Researcher: The target is a phosphoesterase from Negativicutes.

Target sequence: MRIGIVSDSHGDTRIFEKMLAVHGAADAELWLHAGDFAPDADDLEALSEKRVIRVLGNCDLFVDGVYDETMVEVAGHRIFLTHGHLFNVRFDTAMLREAAREAGADIAVYGHTHVALEEHGEVTVLNPGSIARPRDEQRGSFMLVDLNAGESPQVNLIRI

Starting minibinder sequence: QFHLIIYQSLKGEKNLNKEEYKKIIDKAKKKFGEDADITVKQENINGKDYLVVEIVKKKKKKQ

Predicted structure:
């Protein structure tokens, strides 16, 4: 199963048209949006015609006022989804890894830093970078990830 | 087959009633389509309680 991971679009949702035109992006069956800003996920849903799971807000619509963590399980993988600002991710990924491990996740997805990151391990940690305002390169970035049960995530970082 | 499970943590000990479960199923069908099979339960993971929403849907091919 292929999923898309995108973050930090900062209201520049026209960039999603360029992202979705990339070879293989239309095969993503689900998108994860790791934050900044929540309304941008609605535009991605409209443009992609796929479900977008975003940090805080969308999942709160199931039962009001009872949620404080979100995970997604798909294709035999459990994904801990956060923006990252609560886990000191500008310093390192240690708090995020531990939170994900304690929740039984094998993948952690975050944003916030505008810097792409891929760290494999017991918990594979992914940051797609910023699609709109990258701090690591001049071009924005996102990820296409192929998930198969019992296998490590196959990650493809794409610059546009 | 599209198969998705969404976990949301619950504050404190919360037992959802029959009406709350129906509301969750209806919301999930609005998000994922009326043809989706929805299962809702509570699960404890490492001492923390979660609402667990399982969504199963036949894949549709685009040409």
């Amino acid at each position: 199963m292929r999923i898309g991971i995108v973050s930090d679009s900062h209201g520049d949702t026209r960039i999603f048209e360029k992202m979705l035109a990339v070879h293989g992006a239309a095969d993503a069956e689900l998108w994860l949006h790791a934050g900044d800003f929540a309304p941008d996920a609605d535009d991605l849903e409209a443009l992609s015609e796929k479900r977008v799971i975003r940090v805080l807000g969308n999942c709160d619509l199931f039962v009001d006022g009872v949620y404080d963590e979100t995970m997604v399980e798909v294709a035999g993988h459990r994904i801990f989804l956060t923006h990252g600002h609560l886990f000191n991710v500008r310093f390192d990924t240690a708090m995020l890894r531990e939170a994900a491990r304690e929740a039984g996740a094998d993948i952690a997805v975050y944003g916030h830093t505008h810097v792409a990151l891929e760290e494999h391990g017991e918990v594979t940690v992914l940051n797609p970078g910023s699609i709109a305002r990258p701090r690591d390169e001049q071009r924005g970035s996102f990820m296409l990830v192929d998930l198969n049960a019992g296998e490590s995530p196959q990650v493809n970082l794409i610059r546009i | 087959q599209f198969h998705l499970i969404i976990y949301q943590s619950l504050k404190g000990e919360k037992n959802l009633n029959k009406e709350e479960y129906k509301k969750i199923i209806d919301k999930a069908k609005k998000k994922f389509g009326e043809d989706a099979d929805i299962t809702v339960k509570q699960e404890n993971i490492n001492g923390k309680d979660y609402l667990v929403v399982e969504i199963v849907k036949k894949k549709k091919k685009k040409q």

Modeller: All the structures and binding outcomes here are computed predictions, not measurements.

Researcher: What happens in the first round, with F2D and L4K on the binder's first strand?

Modeller: The pair is predicted to diminish binding, so the starting design remains the reference, our best so far. Binder Leu4 rests against target Leu30, while Phe2 grazes target Met1 and Glu29. The variant cannot be placed reliably. Charged side chains may suit this partly nonpolar patch poorly, though either mutation could be responsible.

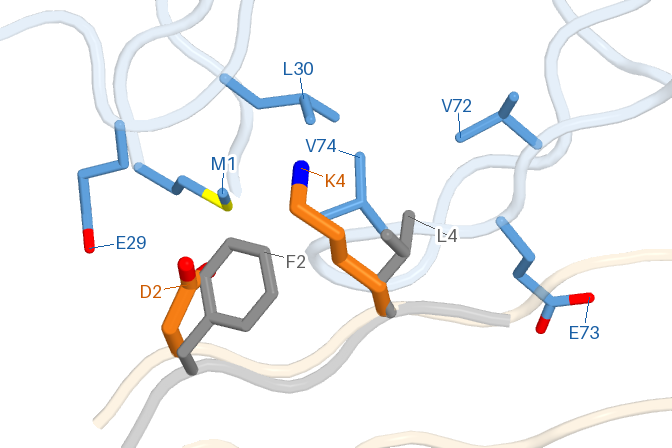
F2D and L4K laid onto the earlier pose near target Met1, Glu29 and Leu30, with old side chains gray, new ones orange and target residues blue. These views use one predicted model apiece and draw its polar contacts as dashes; the text goes by what most predictions agree on, which may be fewer bonds.

Researcher: And I6R on that strand, with K11R in the following loop?

Modeller: A predicted loss, with no dependable pose. Binder Ile6 lies against target Phe62, whereas Lys11 only skims target Val66, Tyr67 and Asp68. K11R conserves the charge, so replacing the hydrophobic isoleucine seems the likelier cause.

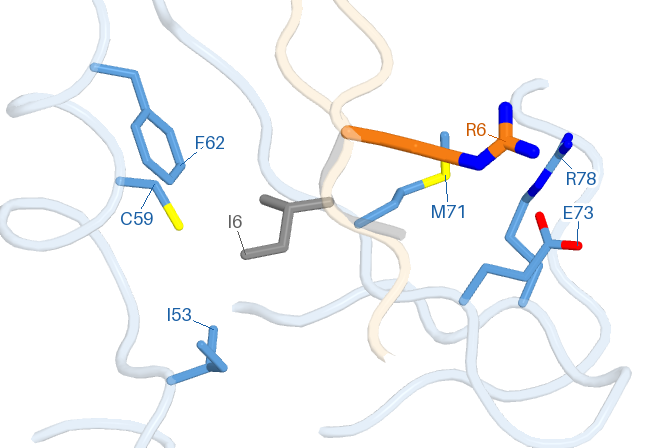
I6R laid onto the earlier pose, near target Ile53, Phe62 and Met71.

Researcher: How about K31I in the helix and Y50F on the third strand?

Modeller: Together they are predicted to diminish binding. Binder Lys31 touches target Leu61 and the like-charged Arg51, and binder Tyr50 meets target Met71 and hydrogen-bonds to Glu69. Removing the repulsion might help, but phenylalanine lacks the hydroxyl for that bond. The variant's placement is too uncertain to separate these effects.

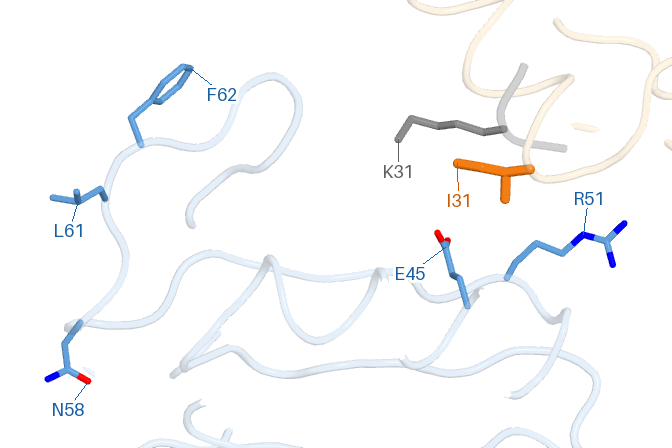
K31I beside target Arg51, Leu61 and Phe62.

Researcher: What does K59L do, in the binder's tail?

Modeller: Predicted binding is about the same, and the reference stays. Binder Lys59 forms a salt bridge with target Glu29, while leucine finds no lasting partner. Elsewhere, binder Leu51 gains contact with target Val63, and binder Tyr7 stops packing against target Arg78. The bridge appears dispensable.

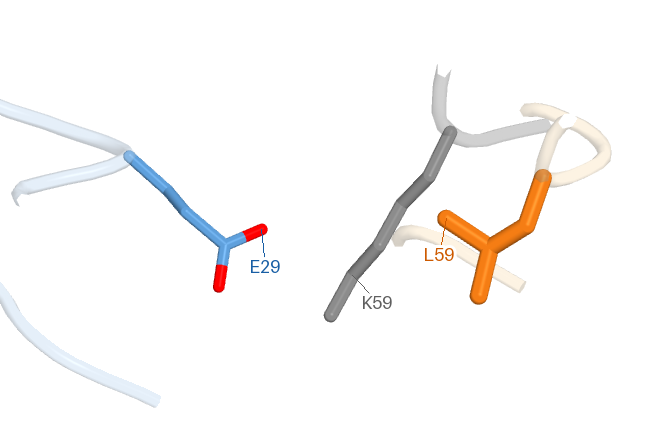
K59L with target Glu29.

Researcher: Suppose the tail takes K59E, alongside I6V?

Modeller: The prediction is essentially unchanged, and neither is kept. The bridge to target Glu29 goes again, supporting the idea that it contributes little. The shorter binder Val6 leaves target Phe62 and only brushes Ile53, Leu61, Thr70 and Met71, which seems tolerable in this design.

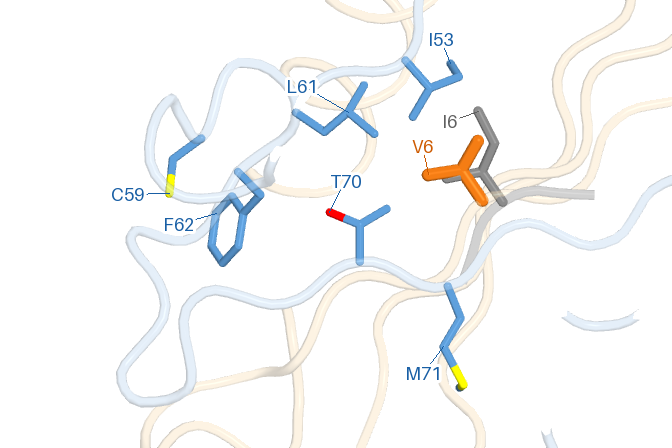
I6V among target Ile53, Leu61, Phe62 and Met71.

Researcher: What comes of I5T and Y7H, both on the first strand?

Modeller: They bring a predicted loss. Binder Ile5 and Tyr7 make backbone hydrogen bonds with target Glu73 and Met71 respectively, as neighbouring strands do in a sheet. The tyrosine also lies against target Met71 and Arg78 and hydrogen-bonds to Glu73 and Arg78. Histidine may be too short for that network, but no clear pose emerges, and I5T could contribute.

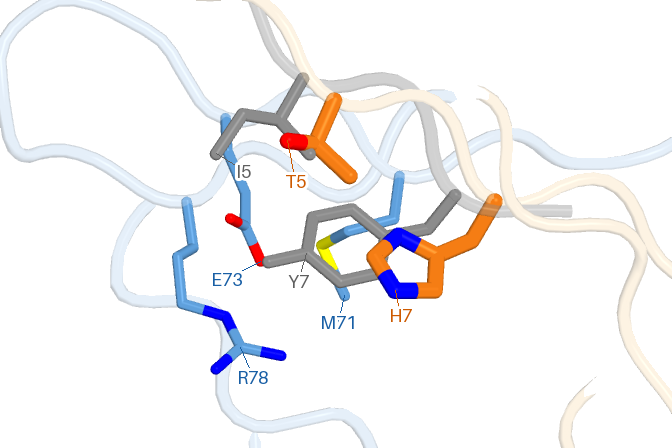
I5T and Y7H facing target Met71, Glu73 and Arg78.

Researcher: How do Q8Y on the first strand and K48R on the third fare?

Modeller: Predicted binding holds roughly level, so the reference stands. Binder Gln8 contacts target Phe62 and hydrogen-bonds to Tyr67, but the new tyrosine hardly reaches target Thr70. Binder Arg48 drops the lysine's salt bridge to target Glu69, and other packing against target Phe62 and Arg78 disappears. The contacts don't explain why this costs so little.

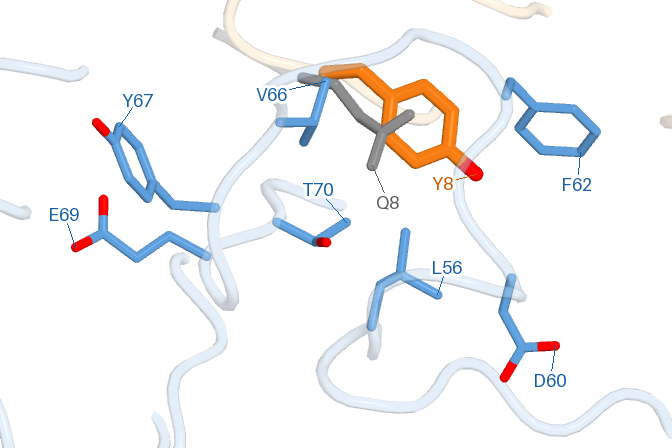
Q8Y near target Phe62, Tyr67 and Thr70.

Researcher: And I45S on the second strand, with L51P on the third?

Modeller: That combination is predicted to diminish binding, and leaves the pose unresolved. Binder Ile45 covers target Ala103, a nonpolar contact that serine would make poorly. Binder Leu51 scarcely meets target Phe62 and Val63, but proline within a strand could disturb the binder's own fold.

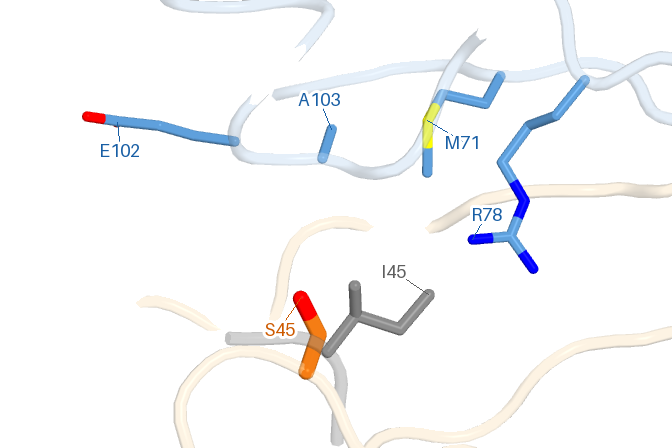
I45S laid onto the earlier pose, near target Glu102 and Ala103.

Researcher: What about Q8I and S9P, at the end of the first strand?

Modeller: A large predicted gain, and this becomes the reference. Binder Ile8 keeps the packing against target Tyr67, without glutamine's hydrogen bond or its contact with target Phe62. Binder Pro9 gives up serine's hydrogen bonds to the backbone of target Glu69. The pose shifts: binder Tyr7 gains a backbone hydrogen bond to target Thr70, binder Ile6 and Ile24 leave target Phe62, and binder Lys27 loses its salt bridge to target Asp64. The strand may now sit better along the target, though neither mutation can take the credit alone.

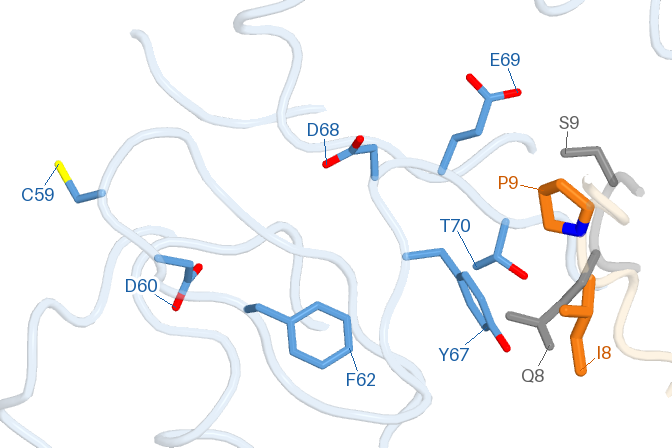
Q8I and S9P beside target Tyr67, Glu69 and Thr70.

Researcher: From there, what do I5Y and Y7R do?

Modeller: They are predicted to diminish binding sharply, with no trustworthy placement. Both binder positions pair with the target strand carrying Met71 and Glu73. Arginine would replace the aromatic ring with a positive charge near target Arg78, and a bulky binder Tyr5 might fit poorly too.

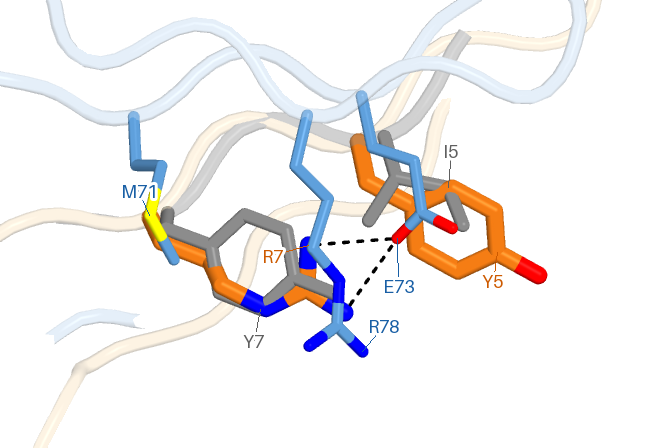
I5Y and Y7R with target Met71, Glu73 and Arg78.

Researcher: And Y50W alone, on the third strand?

Modeller: It is predicted to boost binding and is carried forward. In the shifted pose, binder Tyr50 packs only against target Met71, while tryptophan spans both Met71 and Glu69. The gain belongs to this single mutation, probably because the larger ring covers more of the target's surface.

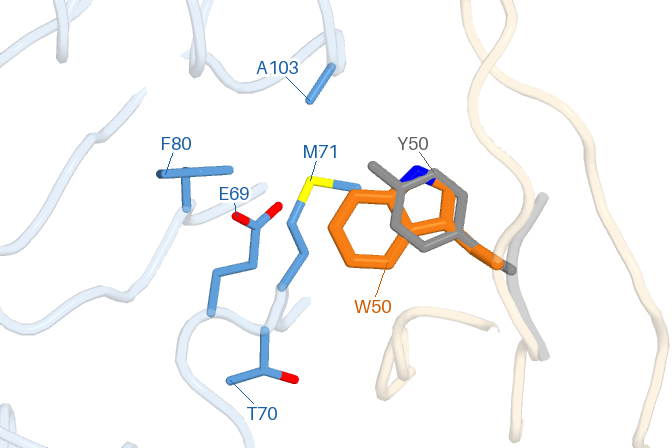
Y50W near target Glu69, Met71 and Phe80.

Researcher: What if L4V on the first strand accompanies the reversal, W50Y?

Modeller: The result is a predicted loss, so binder Trp50 stays. Binder Val4 touches target Leu30 as leucine does, but the restored tyrosine loses target Glu69. Elsewhere, some packing against target Arg78 and Tyr67 goes, and binder Lys31 gains a backbone hydrogen bond to target Arg51 while nearing the like-charged Arg54. Undoing the previous gain could account for the outcome without any harm from valine.

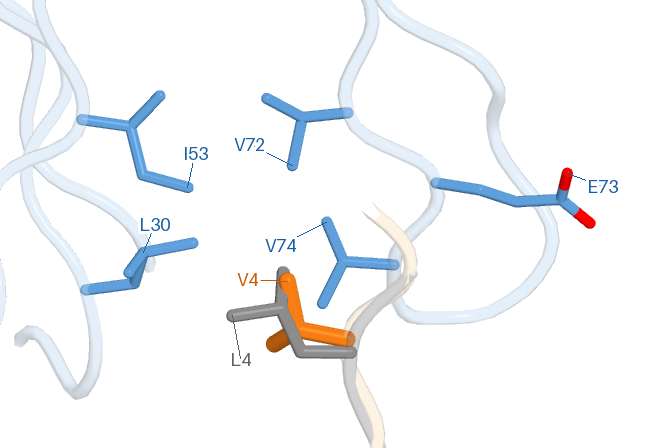
L4V beside target Leu30, Ile53 and Val72.

Researcher: How does the first strand respond to I5V and I6A?

Modeller: These are predicted to diminish binding. Binder Val5 preserves the backbone bond and packing with target Glu73. Binder Ile6 by now rests on target Ile53, and alanine loses that contact, only grazing target Met71. That points to position 6, although the round doesn't isolate it.

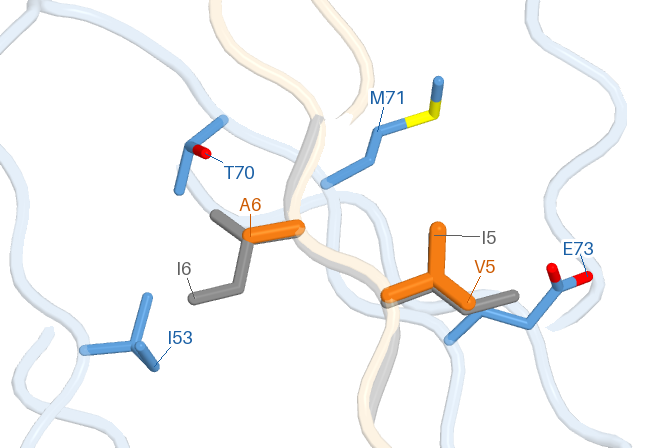
I5V and I6A near target Ile53, Met71 and Glu73.

Researcher: What about Y7T, with N46K in the loop after the second strand?

Modeller: A large predicted loss. Binder Thr7 keeps the backbone bond and packing with target Met71, but loses tyrosine's links to Thr70, Glu73 and Arg78. Binder Lys46 makes only glancing contact with target Glu102, where asparagine packs, and the shifted pose lifts binder Ile45 off target Ala103. Backbone pairing by itself seems insufficient, though both mutations may contribute.

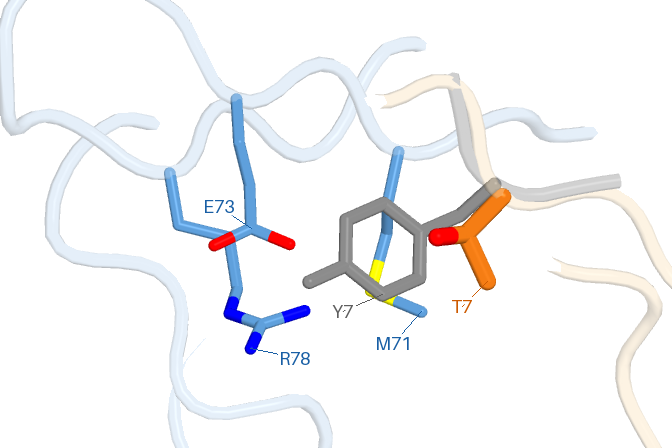
Y7T facing target Met71, Glu73 and Arg78.

Researcher: And L4K together with Y7Q?

Modeller: They are predicted to diminish binding greatly, and the binder adopts a different pose. Its residue 4 leaves target Leu30 for Met71 and a salt bridge with Glu73. Binder Gln7 trades the tyrosine's network for a backbone bond to target Glu73 and contact with Val74. The new salt bridge apparently cannot make up for the original strand alignment.

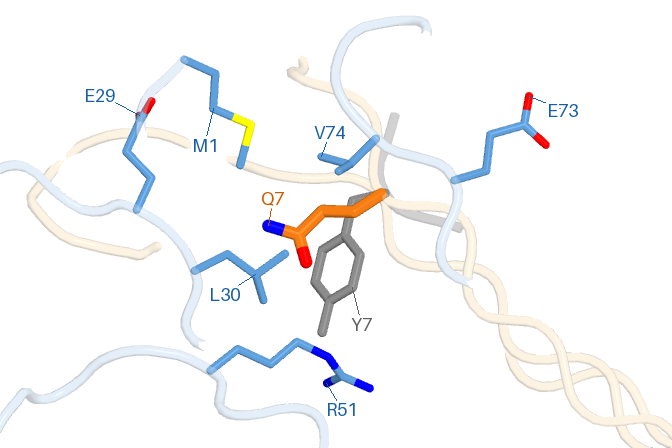
Y7Q with the old binder laid onto the new pose, near target Leu30, Glu73 and Val74.

Researcher: What happens when L4V comes with F32W in the helix?

Modeller: This pair is predicted to boost binding, and both join the reference. Binder Val4 retains target Leu30. Where binder Phe32 meets only target Arg51, tryptophan also reaches Leu30 and Ile53, and neighbouring binder Lys31 gains packing and a backbone hydrogen bond with target Arg51. Broader coverage of this nonpolar patch is a plausible reason, but neither mutation is tested alone.

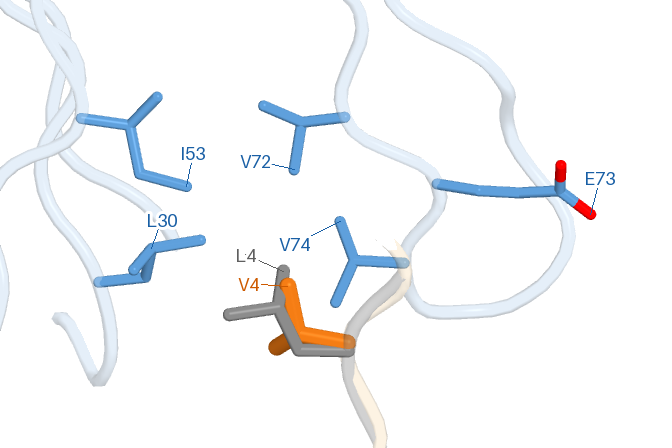
L4V with target Leu30, Ile53 and Val74.

Researcher: How do V4R and I6R on the first strand compare?

Modeller: They give a large predicted loss. Binder Val4 and Ile6 sit against target Leu30 and Ile53, whereas both arginines form salt bridges with target Glu73 in a different pose, with binder Arg4 also touching target Met71. As with lysine at position 4, positive charge seems to draw the strand away from its hydrophobic partners.

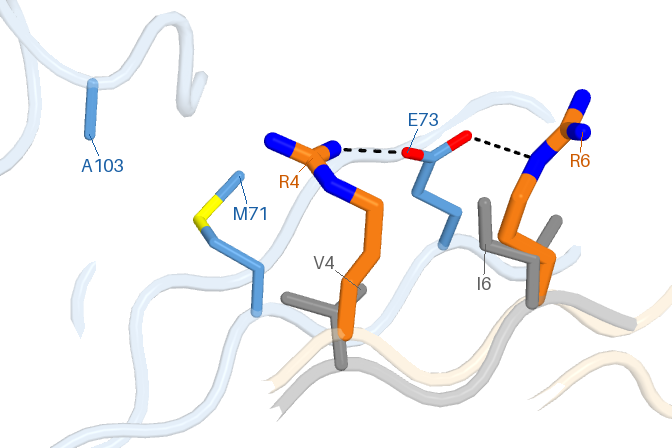
V4R and I6R with the old binder laid onto the new pose, near target Met71, Glu73 and Ala103.

Researcher: Which design comes out best overall?

Modeller: The one carrying L4V, Q8I, S9P, F32W and Y50W. It shows a large predicted gain over the start, with a confidently modelled interface.

Final sequence: QFHVIIYIPLKGEKNLNKEEYKKIIDKAKKKWGEDADITVKQENINGKDWLVVEIVKKKKKKQ

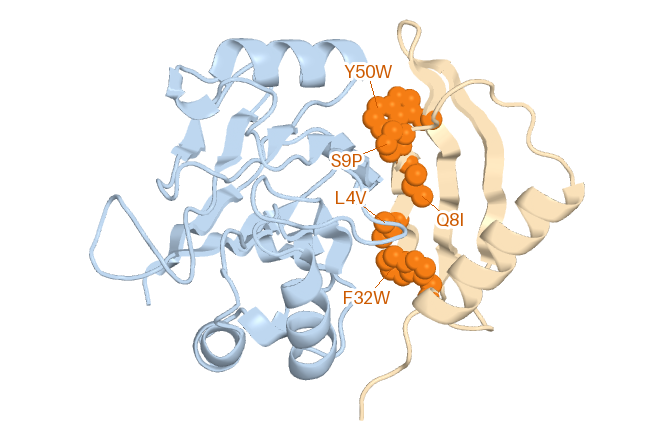
The final complex, with the target pale blue, the binder pale orange and side chains that differ from the start as orange spheres.

Researcher: So what does this target want from a binder?

Modeller: The predictions favor a strand that pairs with the target's own, through binder Ile5 and Tyr7 opposite target Glu73 and Met71. Tyrosine offers both ring packing and hydrogen bonds to target Glu73 and Arg78. Every variant replacing it fares worse, although each carries a second mutation.

Around that strand, they favor nonpolar side chains: binder Val4 on target Leu30, binder Ile6 on target Ile53, binder Ile8 and Pro9 on target Tyr67, and binder Ile45 on target Ala103. Broad aromatic rings suit the flanks, with binder Trp32 over target Leu30, Arg51 and Ile53, and binder Trp50 over target Glu69 and Met71.

The paired mutations argue against charge at binder positions 4 and 6, alanine at 6, and serine at 45 combined with proline at 51. The tail's salt bridge to target Glu29 looks optional, and new bridges to target Glu73 accompany predicted losses when the strand moves out of place.